# An antibody Fv against ribosomal protein bS20

The target is bS20, a protein of the bacterial small ribosomal subunit: MANTRSAAKRARQTVKRSLRNRSAVTRLRTMQRQVRSAATPSGDQIRAVISAIDKAAKRGVIHLNAANRRKARLNKALATL

The starting binder is an antibody Fv: VH: EVQLQQSGPELVKPGASVKMSCKASGYTFTRHFMHWVKQKPGQGLEWIGYIAPRKGIIKYNEKFKGKATLTSDKSSSTAYMELSSLTSEDSAVYYCARNDYFDYWGQGTLVTVSA VL: DIVMTQSPATLSVTPGDRVSLSCRASQSIDDYLHWYRQKSHESPRLLIKYADELESGIPSRFSGSGSGSDFTLSINSVEPEDVGVYYCQNSDYDPYTFGSGTKLEIK

Binder residues carry the prefix H: for the heavy chain or L: for the light chain, and target residues carry none. Numbering is sequential along each chain and follows no antibody scheme. All structures and binding changes here are computed predictions, not experimental observations.

The site is mostly helical and strongly basic. At the start, the light chain faces R33, R36, R69 and R73, and both chains reach K76. The heavy chain also covers A79 and T80, along with the loop residues T40 and L81.

## Around K76 and R36

In trial 1, D to W at position H:100 is predicted to impair binding. H:D100, in CDR-H3, forms a salt bridge with K76, whereas the tryptophan variant cannot be placed reliably on the target. Losing the lysine's counter-charge is a likely cause, and the added bulk may contribute. The starting design remains the running best.

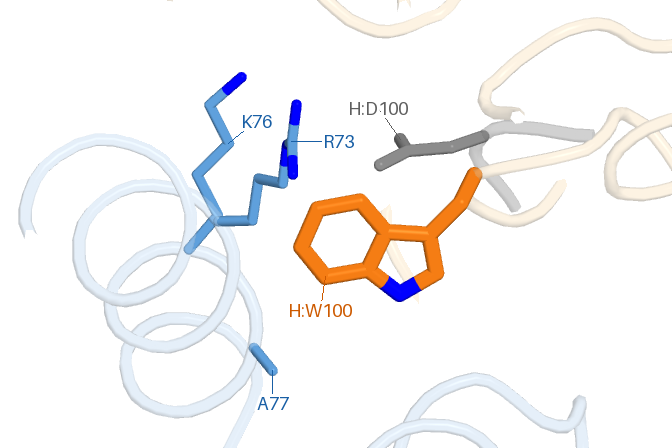
D to W at position H:100 near R73, K76 and A77, with the old side chain gray, the new one orange and the target's residues blue. Dashes in these pictures mark polar contacts in a single prediction; some don't hold up in repeat predictions, and the text doesn't count them.

If the trial 2 replacements are made together (R to Y at position H:54, I to V at position H:57 and Y to D at position L:50), binding is probably severely compromised. In CDR-H2, H:R54 lies against L81 and hydrogen-bonds to its backbone, while H:I57 rests on A79. In CDR-L2, L:Y50 lies against R36. The variant's pose is too uncertain to say what replaces these contacts, and no single replacement can be blamed. None is kept.

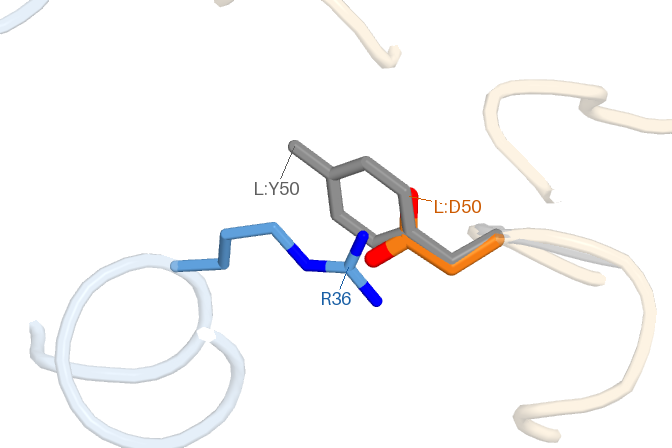
Y to D at position L:50 beside R36, with the variant laid onto the earlier design's pose.

In trial 3, Y to Q at position L:50 is expected to lower affinity, and it is dropped. The tyrosine's contact with R36 gives way to a complex with no dependable arrangement. Arginine's flat guanidinium group often sits well against aromatic rings, so a flexible glutamine may be a poor substitute.

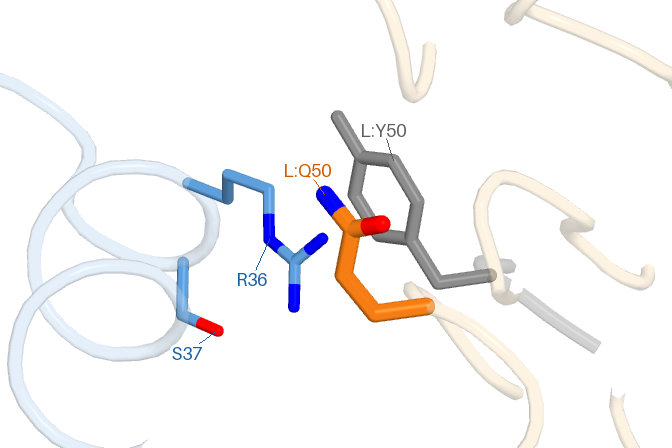
Y to Q at position L:50, with R36 and S37.

## Along R69, T40 and R36

With Y to R at position L:93 in trial 4, the binder is predicted to hold the target about as before. The CDR-L3 tyrosine leans on R69 and hydrogen-bonds to it, while the arginine puts a like charge nearby. The contacts do not explain why this costs so little. The running best is unchanged.

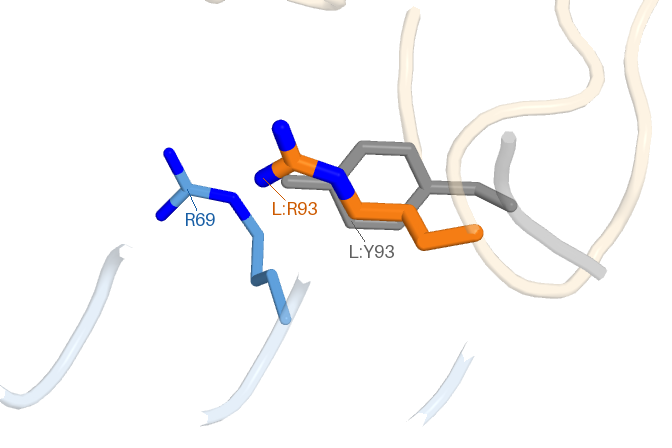
Y to R at position L:93, next to R69.

When introduced in trial 5, R to H at position H:31 weakens predicted binding. Both side chains touch T40 from CDR-H1, so the contacts offer no clear reason. The arginine stays.

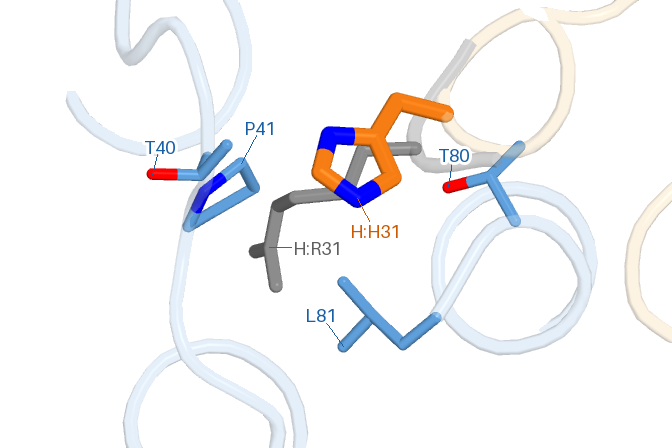
R to H at position H:31, with T40, P41, T80 and L81.

If E to D at position L:53 is made, as in trial 6, binding is probably little affected. The glutamate's salt bridge with R36 disappears, presumably because aspartate is shorter, and the backbone of L:S28 gains a hydrogen bond to R69. This bridge appears dispensable, perhaps because L:D31 also pairs with R36. The replacement is not kept.

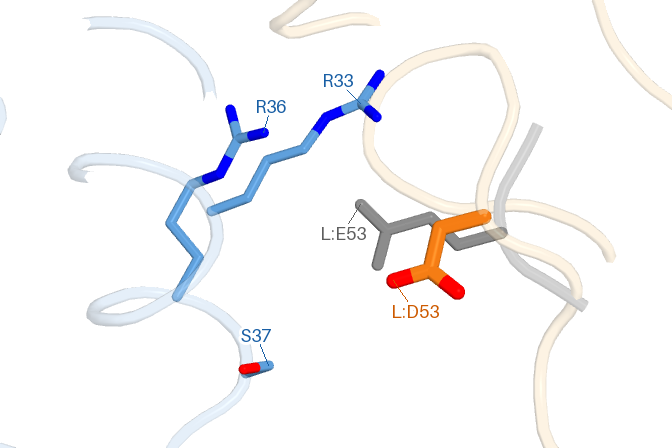
E to D at position L:53, with R33, R36 and S37.

## The stretch from R69 to T80

In trial 7, Y to D at position L:96 is expected to leave affinity roughly intact. The CDR-L3 tyrosine hydrogen-bonds to K76, whereas the aspartate makes no lasting contact. An acid near a basic surface may gain little if it cannot reach a partner. The starting design is still the running best.

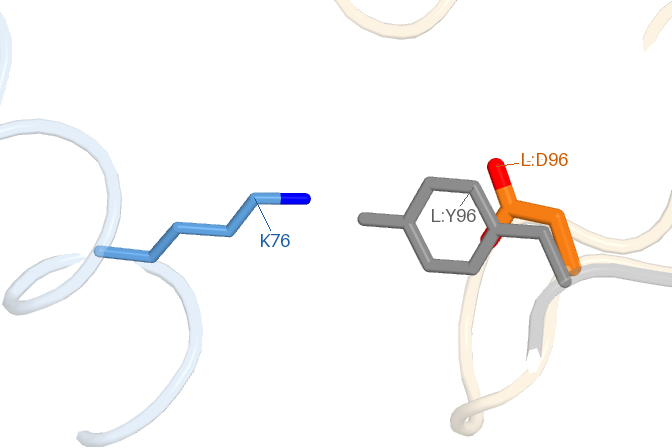
Y to D at position L:96, near K76.

With Y to W at position H:50 in trial 8, the binder is predicted to grip the target more tightly. Both rings lie against K76 from CDR-H2, but the broader indole may cover more of the lysine's hydrocarbon stem. Hydrogen bonds also appear between H:K55 and the L81 backbone, and between the L:S28 backbone and R69. This variant becomes the running best.

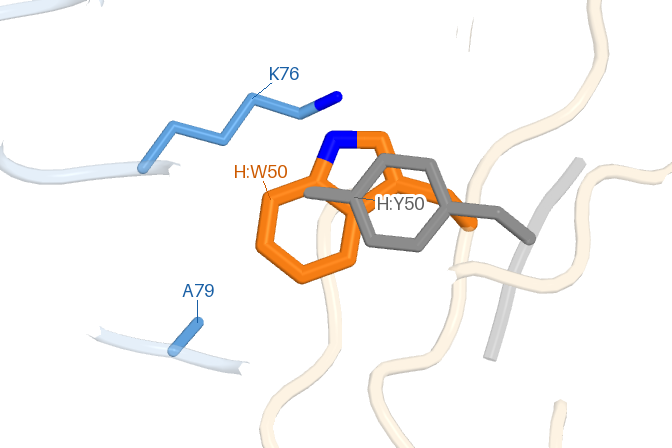
Y to W at position H:50, with K76 and A79.

When introduced together in trial 9, T to I at position H:30, F to L at position H:33 and S to N at position L:91 improve predicted binding. Position H:30 only grazes T80 before and after. H:L33 keeps the phenylalanine's contacts with K76 and T80 but not with A79. L:N91 hydrogen-bonds to R73, including through backbone, where the serine had no regular partner.

Elsewhere, H:D100 adds a salt bridge with R73 and nestles against K76, L:D30 switches from R73 to R29, and the hydrogen bonds gained in trial 8 vanish. Better engagement of R73 is a plausible explanation, but no replacement can be credited alone. All three enter the running best.

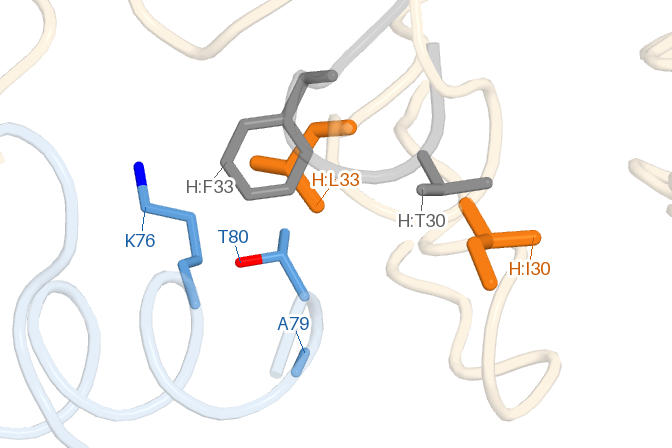
F to L at position H:33 and T to I at position H:30, with K76, A79 and T80.

If D to T at position L:92 is made, as in trial 10, binding probably suffers greatly. The CDR-L3 aspartate forms a salt bridge with R69, while the neutral threonine merely brushes R73. The whole binder shifts: H:L33 leaves K76, H:A52 slides from A79 to T80, and H:R54 loses a hydrogen bond to the target's backbone. This suggests that the acid anchors the binder's orientation, and it stays.

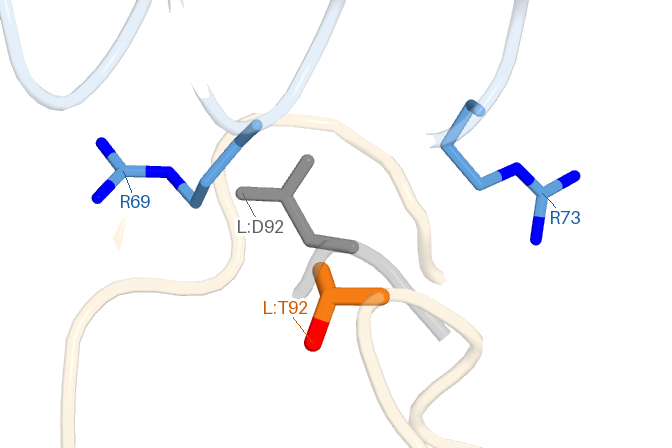
D to T at position L:92, with R69 and R73.

In trial 11, L to H at position H:33 is expected to lower affinity sharply. Histidine keeps the leucine's contacts with K76 and T80 and adds a hydrogen bond to T80. However, H:A52 loses A79, H:D100 no longer fits snugly against K76, and L:D30 trades R29 for R69. New contacts from H:R31 to T40 and H:H32 to A39 evidently do not compensate. A polar ring may be poorly suited to a place that leucine and phenylalanine fill with hydrocarbon. The leucine is retained.

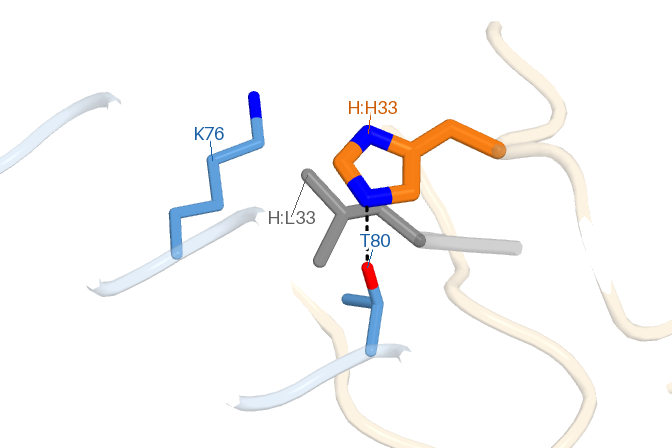
L to H at position H:33, with K76 and T80.

With I to Y at position H:30 in trial 12, the binder is predicted to bind much as before. Like threonine and isoleucine, tyrosine only skims T80, so this position seems to matter little. The isoleucine stays.

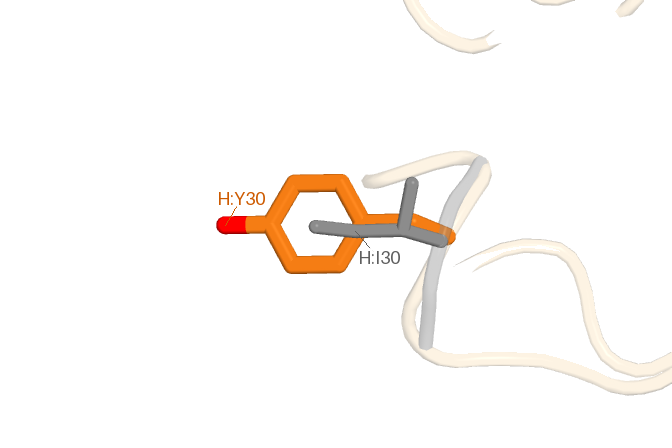
I to Y at position H:30, with no target residue close enough to be drawn.

## The light-chain loops and the target's C terminus

When introduced in trial 13, Y to H at position L:50 has little effect on predicted binding. Histidine lies against R36 as tyrosine does. Together with the glutamine result, obtained on an earlier design, this suggests that a flat ring is the useful feature here. The running best keeps its tyrosine.

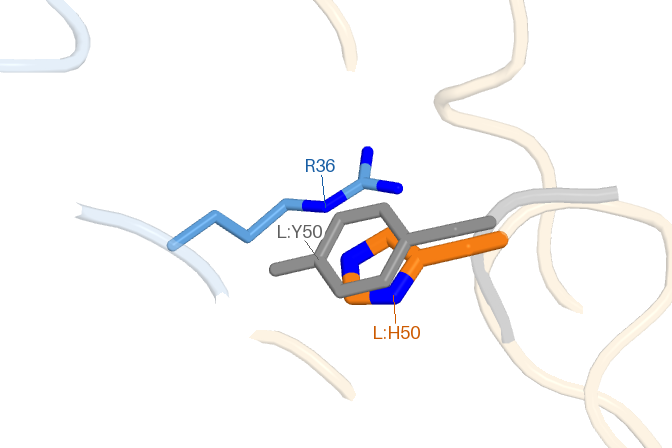
Y to H at position L:50, beside R36.

If I to L at position L:29 is made, as in trial 14, binding probably improves. Neither side chain has a steady contact with the target, but L:Y93 regains its hydrogen bond to R69. Leucine may reshape CDR-L1 and its neighbors subtly, although the contacts do not establish this. The replacement joins the running best.

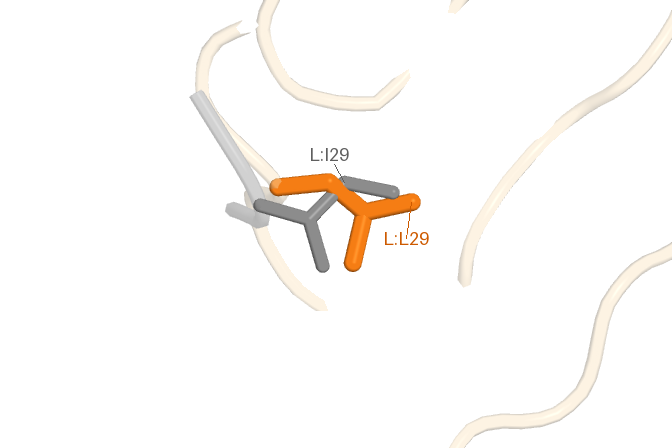
I to L at position L:29, with no target residue near enough to be shown.

In trial 15, D to T at position L:52 is expected to leave affinity about the same. Neither residue engages the target from this CDR-L2 position, and a salt bridge gained between L:D92 and R73 brings no clear benefit. The replacement is not carried forward.

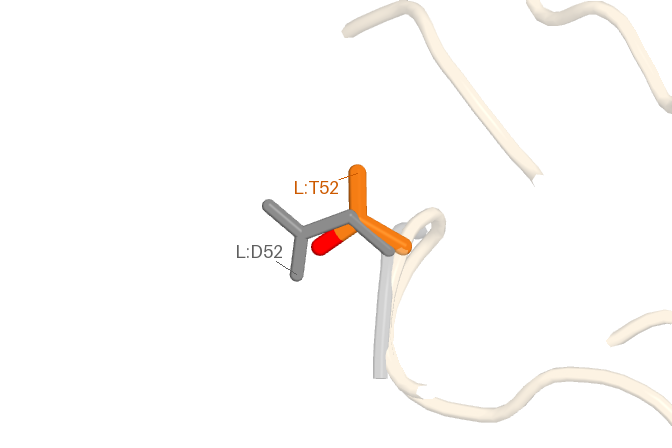
D to T at position L:52, with no target residue within drawing range.

With L to F at position H:33, R to L at position H:54 and D to S at position L:30 in trial 16, the binder is predicted to hold the target far more loosely. The restored phenylalanine still touches K76 and T80. H:L54 rests on T80 and L81 but cannot supply the arginine's hydrogen bond to the L81 backbone, and L:S30 gives up the salt bridge with R29.

L:D52 and L:E53 gain salt bridges with R33 and H:K55 reaches A79, while H:A52 loses A79 and both H:D100 and L:Y96 lose contacts with K76. The missing polar interactions may explain the decline, but the replacements cannot be separated. None is kept.

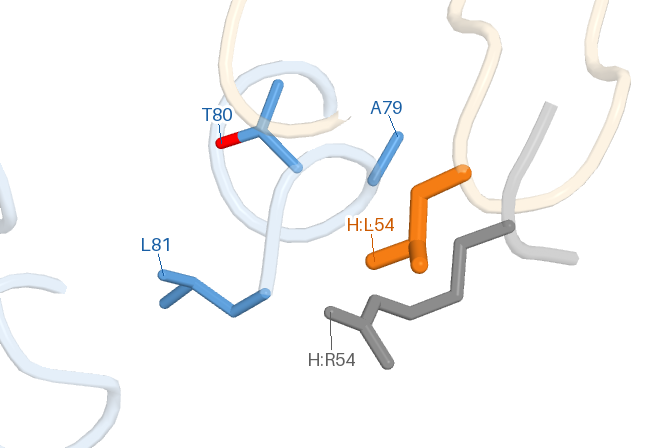
R to L at position H:54, with A79, T80 and L81.

## The whole interface

The best design is that of trial 14, with a confidently modelled interface and far better predicted binding than the start. It carries H:I30, H:L33, H:W50, L:L29 and L:N91.

Its sequence is: VH: EVQLQQSGPELVKPGASVKMSCKASGYTFIRHLMHWVKQKPGQGLEWIGWIAPRKGIIKYNEKFKGKATLTSDKSSSTAYMELSSLTSEDSAVYYCARNDYFDYWGQGTLVTVSA VL: DIVMTQSPATLSVTPGDRVSLSCRASQSLDDYLHWYRQKSHESPRLLIKYADELESGIPSRFSGSGSGSDFTLSINSVEPEDVGVYYCQNNDYDPYTFGSGTKLEIK

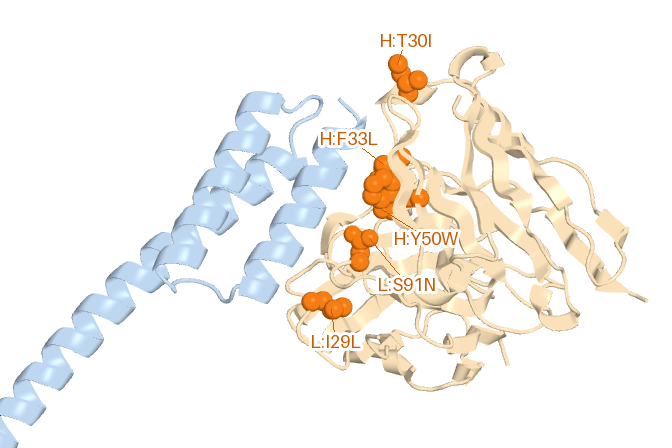
The final complex, with the target pale blue, the binder pale orange and the side chains that differ from the start as orange spheres.

The predictions favor acids placed within reach of the target's basic side chains, above all H:D100 at K76 and R73, and L:D92 at R69. L:D30, L:D31 and the hydrogen-bonding L:N91 extend this network, although none is tested alone. The predictions also favor nonpolar cover for K76, from tryptophan at H:50 and leucine at H:33, along with a ring at L:50 against R36 and leucine at L:29 behind the interface. Arginine is preferred to histidine at H:31, and it is the cautious choice at H:54, since both variants that remove it fare badly alongside other replacements.

Positions H:30, L:52, L:53, L:93 and L:96 tolerate the replacements tried. The changes to avoid, according to the predictions, are tryptophan in place of the acid at H:100, threonine in place of the acid at L:92, glutamine at L:50 and histidine at H:33, even though that histidine adds a hydrogen bond.